How can a small protein grip a helical surface where greasy side chains lie among acids and bases? It must displace water from the first kind without leaving the others stranded. The target here is a sigma-70 family RNA polymerase sigma factor from Sphingobacteriaceae, or possibly one domain of it.

Target sequence: MDLWTQFITGDRKAFKELMETHVGPLFKYGIKFCREEELVRDTIQDLFIRLWERREHLSTEANAKAYLFASLRRMLFRKIQKQPDTVPYDNLEDAVNFFSMEISVEQRFISDERLRFVEQQMKMKIAALPTRQKEVIYLKFFMDMNREQISNIMQISPQTVSNLLQNALKKLRTDLRLILMNLLFFLKKK

Starting design, a minibinder of 66 residues: DDDDDDDDDEEILRALLNEGSPEAYRRAGRLLIARRGRRLRRALERGEPLSESDRKFYRLLELLDQ

Co-folded model of the target and the binder:
């Protein structure tokens, strides 16, 4: 029996494990919108209280992570909507970890120093992406969300999700190719 | 003391969130919950009026049978 279903039926140990599993990813996601860490933590706290109180209305077929991310995004946006539209993306380490998985797929051939160089360069390139492209990349590759889940979380059409993802990946692949070409040039120099 | 623990935990938390594995996320979650619990405990020990955030966290602890 999965954790989500156990929680819905009132299992408090399942609720605790659900919190422990998701508080970290939720915090990481929330601070992309707001540098006030205490506000993010308080919102996550509110989210889990509401989740417990309303568990009878939840579908056992829902994806727990996608539901929690959509809820957090909505709750945070409601709390910060009077502020300027300057969502901080200072936590670039999340994007780097995400992009390290892509680098592993393309073949790892370098030492820790060379991997750090590639990661740092890609971190800069991810930071340069438009805001919605950064979010789609994060949800798709860091959080393993599918197109429909991202559509629900971000409140945009699945086609828009696909377009944002395609445009972001095209740019990042070009940048990665250039970074790797430069690194191979340095290897010949040695 | 408790402030030193929070500083150590922040460095560990940052590393766990950067790693991003399922196990790292569970550890990060436990650390965040424990950190929040220490802040509530300090408020209680000082006899301070509980903030709305403190009262909500206390409620969560009750749900978790703590």
């Amino acid at each position: 029996m999965d954790l989500w279903t156990q929680f819905i039926t009132g299992d408090r140990k399942a609720f605790k494990e659900l919190m422990e599993t998701h508080v970290g990813p939720l915090f990481k996601y929330g601070i992309k919108f707001c540098r006030e860490e205490e506000l993010v933590r308080d919102t996550i706290q509110d989210l889990f209280i509401r989740l417990w109180e309303r568990r009878e209305h939840l579908s056992t077929e829902a994806n727990a992570k996608a539901y929690l991310f959509a809820s957090l995004r909505r709750m945070l946006f409601r709390k910060i909507q009077k502020q300027p539209d300057t969502v901080p993306y200072d936590n670039l380490e999340d994007a780097v970890n995400f992009f390290s998985m892509e680098i592993s797929v393309e073949q790892r051939f370098i030492s820790d120093e060379r991997l750090r160089f590639v990661e740092q360069q890609m971190k800069m390139k991810i930071a340069a992406l438009p805001t919605r492209q950064k979010e789609v990349i994060y949800l798709k590759f860091f959080m393993d969300m599918n197109r429909e889940q991202i559509s629900n979380i971000m409140q945009i059409s699945p086609q828009t999700v696909s377009n944002l993802l395609q445009n972001a990946l095209k740019k990042l692949r070009t940048d990665l190719r250039l970074i790797l070409m430069n690194l191979l040039f340095f290897l010949k120099k040695k | 003391d408790d402030d030193d623990d929070d500083d150590d935990d922040e460095e560990i938390l940052r590393a766990l969130l950067n790693e991003g594995s399922p196990e790292a996320y569970r550890r990060a979650g436990r650390l965040l919950i424990a950190r929040r619990g220490r802040r509530l405990r300090r408020a209680l020990e000082r006899g301070e009026p509980l903030s709305e955030s403190d009262r909500k966290f206390y409620r969560l602890l009750e749900l978790l049978d703590q």

Every structure and binding outcome described here is computed, not measured. Each trial alters the template, meaning the best design so far. Residues belong to the binder unless marked as the target's.

Problem: On helix 2, Arg30 rests against target Glu20, and Leu32 against target Val23 and Phe27. What does R30F+L32I do?

Solution: Predicted binding is reduced. Phe30 only grazes target Glu20, while Ile32 keeps target Val23 but loses target Phe27. Either loss of packing could be responsible.

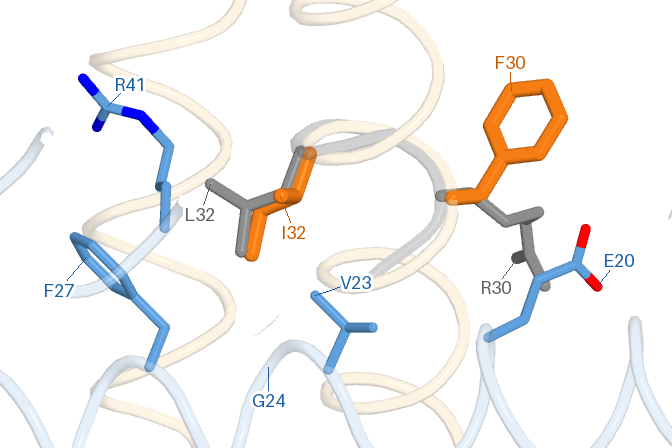
R30F+L32I near target Glu20, Val23 and Phe27, with old side chains gray, new ones orange and target residues blue. Only one of the repeated predictions is pictured each time, with dashes for its possible hydrogen bonds; the text goes by what most predictions agree on, which may be fewer bonds.

Problem: Ile33 on helix 2 lies against target Met19 and Glu20, and Glu62 on helix 3 brushes target Arg12. How does I33R+E62K fare?

Solution: It ranks far lower, and the binder cannot be placed with confidence. Pushing a charge against methionine is a plausible cause, though Lys62 might also repel target Arg12.

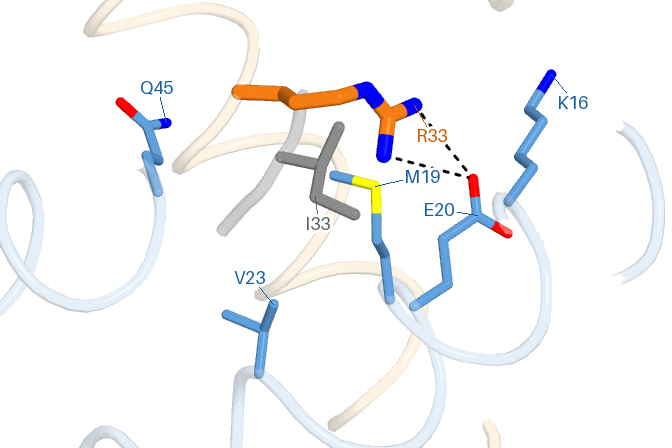
I33R beside target Met19, Glu20 and Val23.

Problem: Loop residue Gly20 has no lasting contact, while Leu60 on helix 3 nestles among target Phe15, Met19, Phe48 and Ile49. What follows from G20Y+L60Q?

Solution: The pair is predicted to be very damaging, and no reliable pose emerges. A polar amide probably suits this hydrophobic patch poorly, but the loop may also need glycine's flexibility.

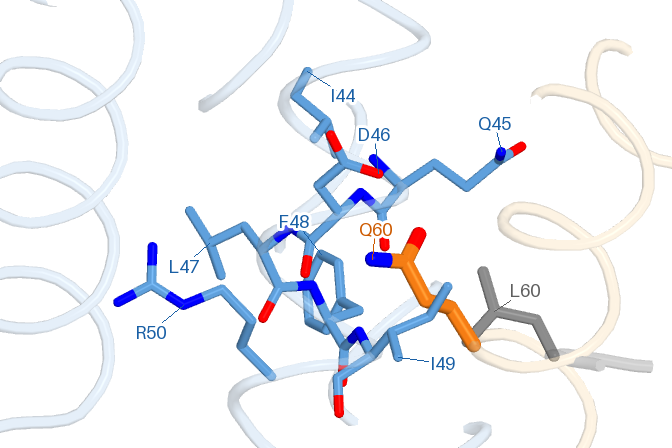
L60Q near target Phe48 and Ile49, with the variant laid onto the template's pose.

Problem: Arg14 on helix 1 has no regular partner, and Arg35 on helix 2 sits near target Arg41. What is the effect of R14Q+R35Q?

Solution: Predicted binding is improved, and both substitutions enter the template. Gln14 still lacks a partner, but Gln35 hydrogen-bonds to target Arg41, and binder Arg39 no longer crowds that same positive charge. Relief of repulsion is the likely reason, although the substitutions are not tested separately.

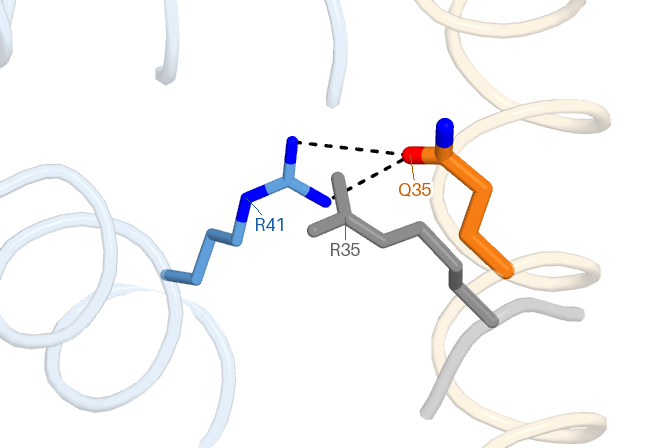
R35Q beside target Arg41.

Problem: Arg26 on helix 2 now skims target Glu20 and Thr21, while Leu32 covers target Val23 and Phe27. Where does R26K+L32V rank?

Solution: It ranks far lower. Lys26 packs against target Glu17 and Glu20, forming a salt bridge with the former, and Glu10 pairs with target Arg41. However, Val32 misses target Phe27 and Gln35 loses its hydrogen bond. The new ion pairs apparently cannot make up for these losses.

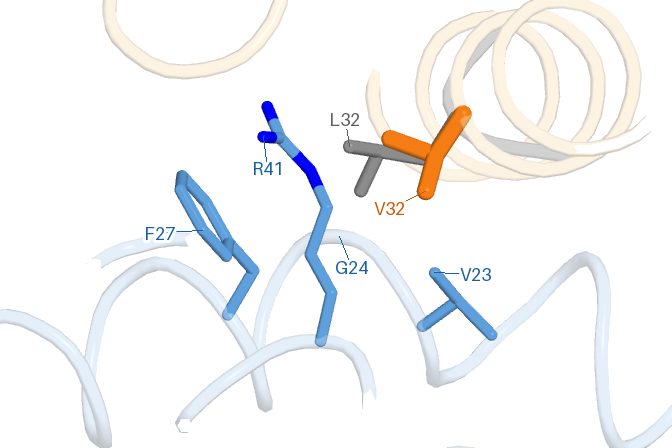
L32V beside target Val23 and Phe27.

Problem: Tyr25 on helix 2 leans on target Pro25 and Lys28, hydrogen-bonding to the lysine. Leu60 meets target Phe15, Met19 and Ile49. What comes of Y25L+L60I?

Solution: The pair is predicted to strengthen binding and is carried into the template. Leu25 keeps the packing without the hydrogen bond, and Ile60 meets target Phe15, Ile49 and Trp52. Glu10 gains a salt bridge to target Arg41, and Arg26 bonds to target Glu17 and Thr21, while Leu17 and Ser53 shed some contacts. The binder may seat better overall, but neither substitution can take sole credit.

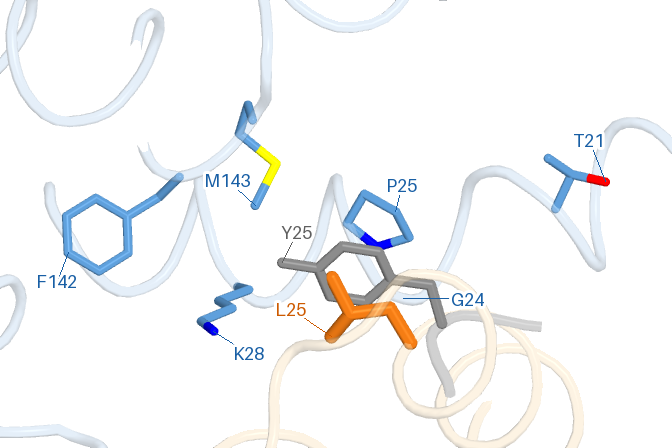
Y25L beside target Pro25 and Lys28.

Problem: Leu13 on helix 1 just reaches target Arg41, and Leu32 sits on target Val23 and Phe27. What happens with L13Y+L32A?

Solution: Predicted binding is greatly reduced. The pose shifts, Ala32 loses steady contact, and Tyr13 only brushes target Phe27 and Arg41. Alanine is probably too short to fill leucine's place.

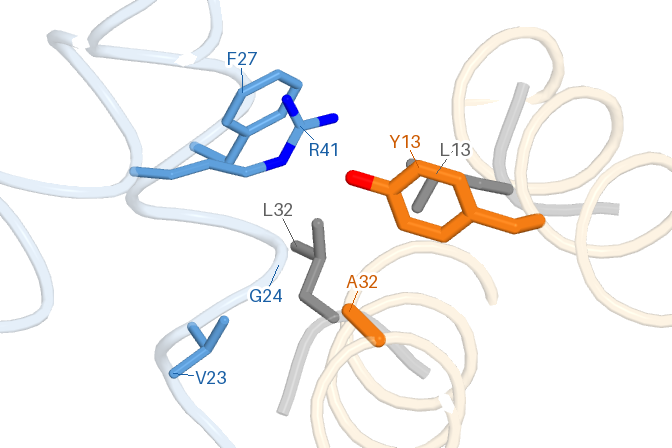
L13Y+L32A near target Val23, Phe27 and Arg41.

Problem: Leu25 contacts target Pro25 and Lys28, and Asp54 on helix 3 hydrogen-bonds to target Gln45. How does L25R+D54G compare?

Solution: It is predicted to be very harmful. Arg25 retains only the proline contact, and target Gln45 loses its bonds to position 54 and the Ser53 backbone. Arginine may be repelled by the nearby lysine, and glycine may loosen helix 3.

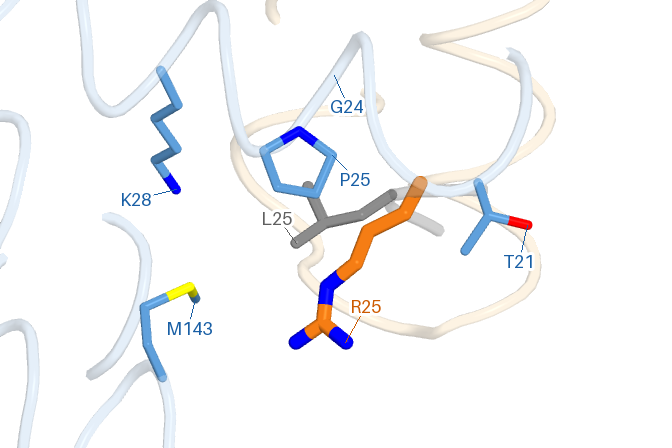
L25R beside target Pro25 and Lys28.

Problem: Glu10 on helix 1 pairs with target Arg41 while lying near the like charge of target Glu37. Asp65 on helix 3 grazes target Lys16. What does E10W+D65V bring?

Solution: The variant ranks far lower. It docks differently, with Trp10 on target Arg114 and Leu187, and Val65 just reaching target Leu176. Trading charges for greasy groups may invite a competing pose.

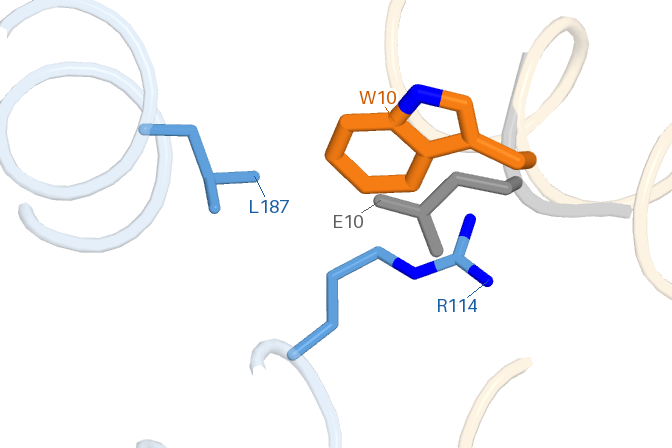
E10W near target Arg114 and Leu187, with the template laid onto the variant's pose.

Problem: On helix 2, Gly29 lightly touches target Glu20, Val23 and Gly24. Arg36 forms salt bridges with target Glu38 and Asp42 and a hydrogen bond with target Gln45. What about G29Y+R36Y?

Solution: This is predicted to weaken binding sharply. The binder relocates, putting Tyr29 on target Leu176 and Leu180, and Tyr36 among target Phe109, Ile110, Leu115 and Glu119. The original site probably lacks room for a ring at 29, and tyrosine cannot replace arginine's charge.

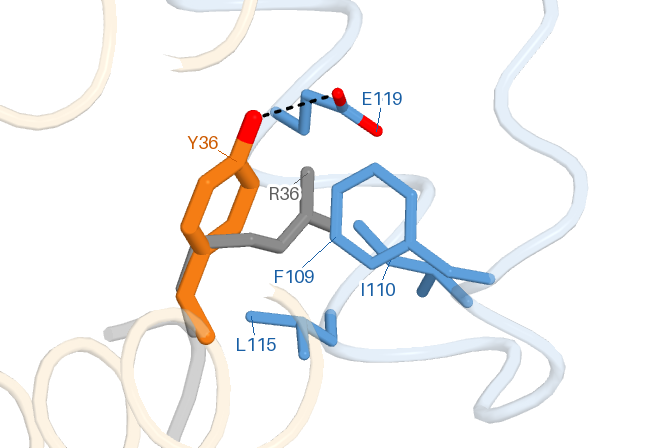
R36Y near target Phe109, Ile110, Leu115 and Glu119, with the template laid onto the variant's pose.

Problem: Asn18 on helix 1 skims target Glu102, and Arg36 links target Glu38, Asp42 and Gln45. What results from N18D+R36K?

Solution: Predicted binding is essentially unchanged, and the template stays. Asp18 brushes target Lys28, while Lys36 makes only glancing contact with target Asp42 and Gln45. The contacts do not explain why losing the salt bridges costs so little; perhaps a nearby positive charge suffices.

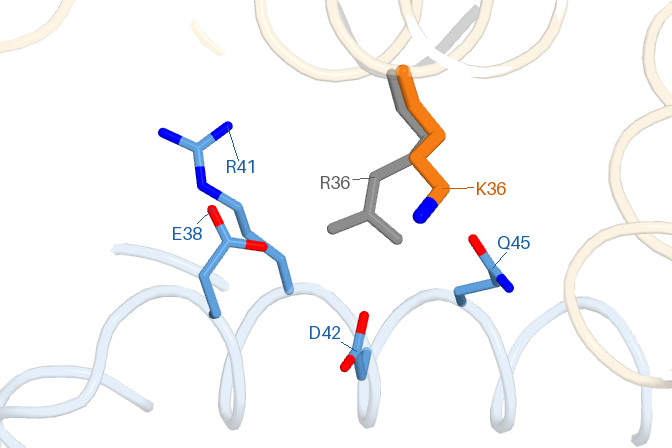
R36K beside target Glu38, Asp42 and Gln45.

Problem: Asp54 bonds to target Gln45, and Phe57, also on helix 3, spans target Met19, Gln45 and Ile49. How does D54Q+F57K do?

Solution: It is predicted to be highly damaging. Gln54 has no steady partner, Lys57 loses the methionine contact, and Ser53 loses its hydrogen bonds. Lysine's slender, charged chain seems a poor stand-in for the ring, though losing Asp54 may contribute.

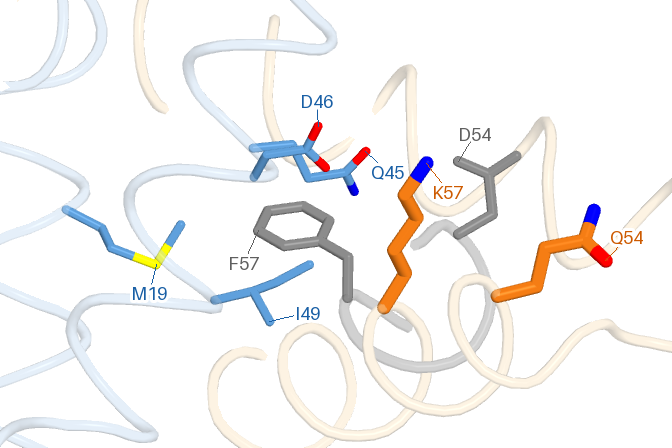
D54Q+F57K near target Met19, Gln45 and Ile49.

Problem: Ser53 on helix 3 hydrogen-bonds to target Gln45 and Asp46, one turn from where Phe57 covers target Met19, Gln45 and Ile49. What does S53G+F57L change?

Solution: Predicted binding is reduced. Gly53 makes none of those bonds, and Leu57 holds only target Gln45. Lost polar bonds and thinner hydrophobic cover could both matter.

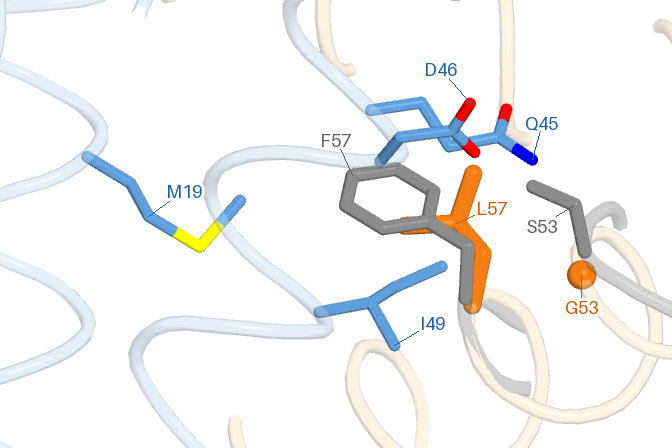
S53G+F57L near target Met19, Gln45, Asp46 and Ile49.

Problem: Ser53 bonds to target Gln45 and Asp46, and Ile60 fits against target Phe15, Ile49 and Trp52. Where does S53N+I60L land?

Solution: It is predicted to be tolerated, ranking about level, so the template is kept. Asn53 bonds to target Asp46 and packs against target Ile49, Leu60 contacts both aromatic rings, and Asp65 gains a salt bridge to target Lys16. Each position keeps its chemical character, which probably explains the result.

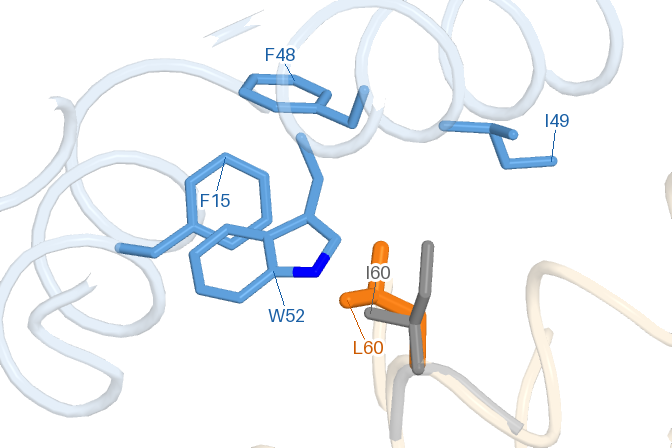
I60L beside target Phe15, Ile49 and Trp52.

Problem: Gly29 lies close to target Glu20, Val23 and Gly24, and Arg36 engages target Glu38, Asp42 and Gln45. What is expected of G29A+R36Y?

Solution: The design ranks far lower and yields no dependable pose. Losing the positive charge at 36 may be costly, or even a methyl group may crowd position 29.

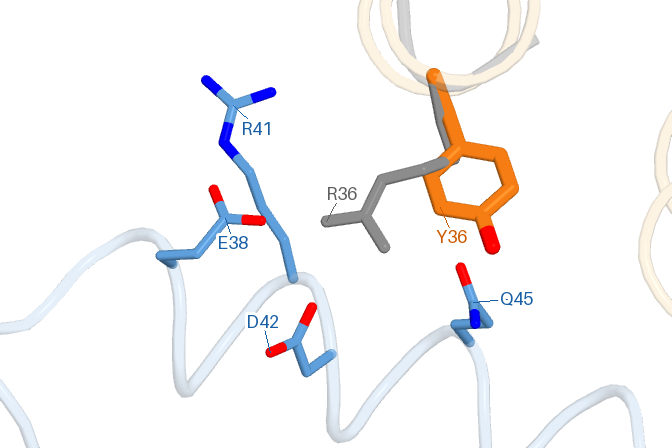
R36Y near target Glu38, Asp42 and Gln45, with the variant laid onto the template's pose.

Problem: Asn18 has a faint contact with target Glu102, and Leu25 rests on target Pro25 and Lys28. How does N18I+L25R turn out?

Solution: Predicted binding is much reduced, and the binder's placement is uncertain. Both trials containing Arg25 fall steeply, which suggests repulsion by target Lys28, although each carries a second substitution.

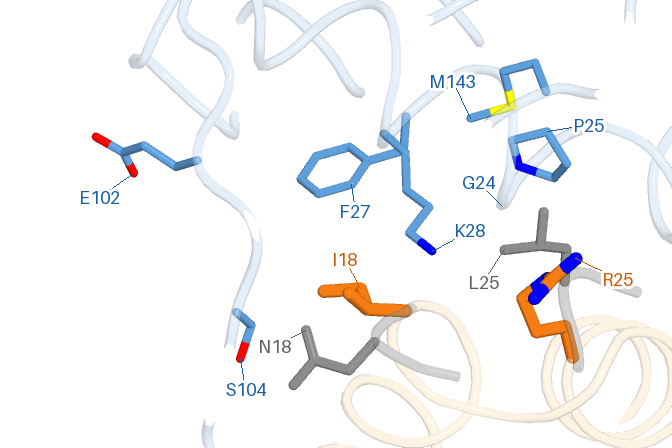
N18I+L25R near target Pro25, Lys28 and Glu102, with the variant laid onto the template's pose.

Problem: Glu10 sits by target Glu37 and pairs with target Arg41, while Phe57 lies across target Met19, Gln45 and Ile49. What follows from E10Y+F57N?

Solution: The pair is predicted to be harmful. Tyr10 merely grazes target Glu37, and Asn57 scarcely reaches target Gln45. A small amide probably leaves the hydrophobic surface uncovered, and the missing salt bridge may add to the cost.

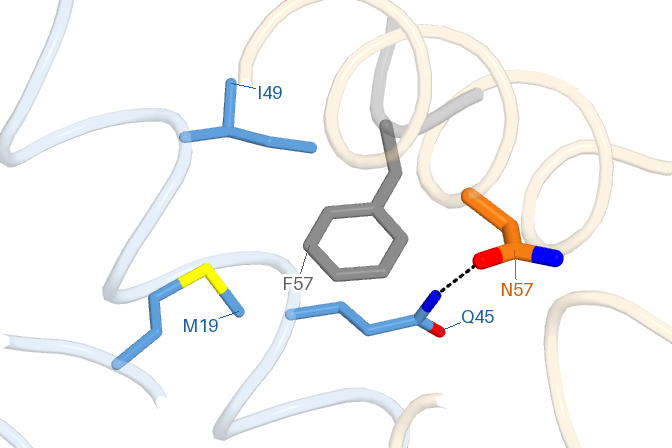
F57N beside target Met19, Gln45 and Ile49.

Problem: On helix 1, Leu13 brushes target Arg41, while Leu17 presses on target Phe27 and makes a backbone hydrogen bond to target Lys28. What does L13M+L17H do?

Solution: It is predicted to weaken binding greatly. The pose shifts, bringing Met13 onto target Phe141 and leaving His17 in faint contact with target Arg108 and Phe142. The more polar histidine may fail to hold helix 1 against target Phe27.

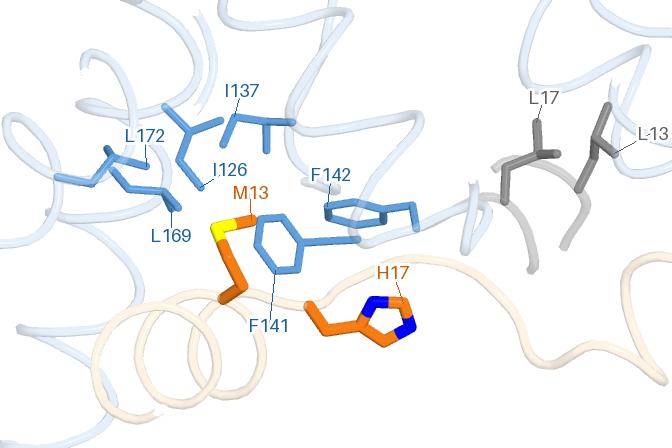
L13M+L17H near target Phe141 and Phe142, with the template laid onto the variant's pose.

The best design overall is the template carrying R14Q+Y25L+R35Q+L60I. It ranks far higher than the start, and its interface is predicted with confidence.

Final sequence: DDDDDDDDDEEILQALLNEGSPEALRRAGRLLIAQRGRRLRRALERGEPLSESDRKFYRILELLDQ

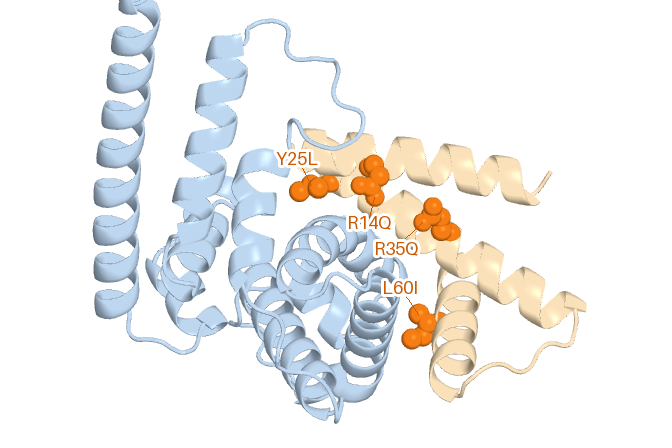
The whole final complex, with the target pale blue, the binder pale orange and side chains that differ from the start as orange spheres.

The predictions favor hydrophobic cover over two neighboring parts of this target. Around target Val23, Pro25 and Phe27, that means leucines at binder positions 17, 25 and 32, with isoleucine at 33 and glycine kept at 29. Every replacement tried at 32 loses the contact with target Phe27. Around target Phe15, Met19, Ile49 and Trp52, it means phenylalanine at 57 and isoleucine or leucine at 60, supported by Leu63 and Leu64.

Around these patches, the predictions favor complementary polar groups: neutral glutamine at 35 facing target Arg41, arginine or lysine at 36 near target Glu38 and Asp42, and hydrogen-bonding side chains at 53 and 54 for target Gln45 and Asp46. They disfavor charged or polar residues in the hydrophobic positions, positive charge beside target Lys28 or Arg41, and aromatic rings in place of the salt-bridging residues at 10 and 36. Because all substitutions come in pairs, these preferences are inferences, firmest where several trials agree.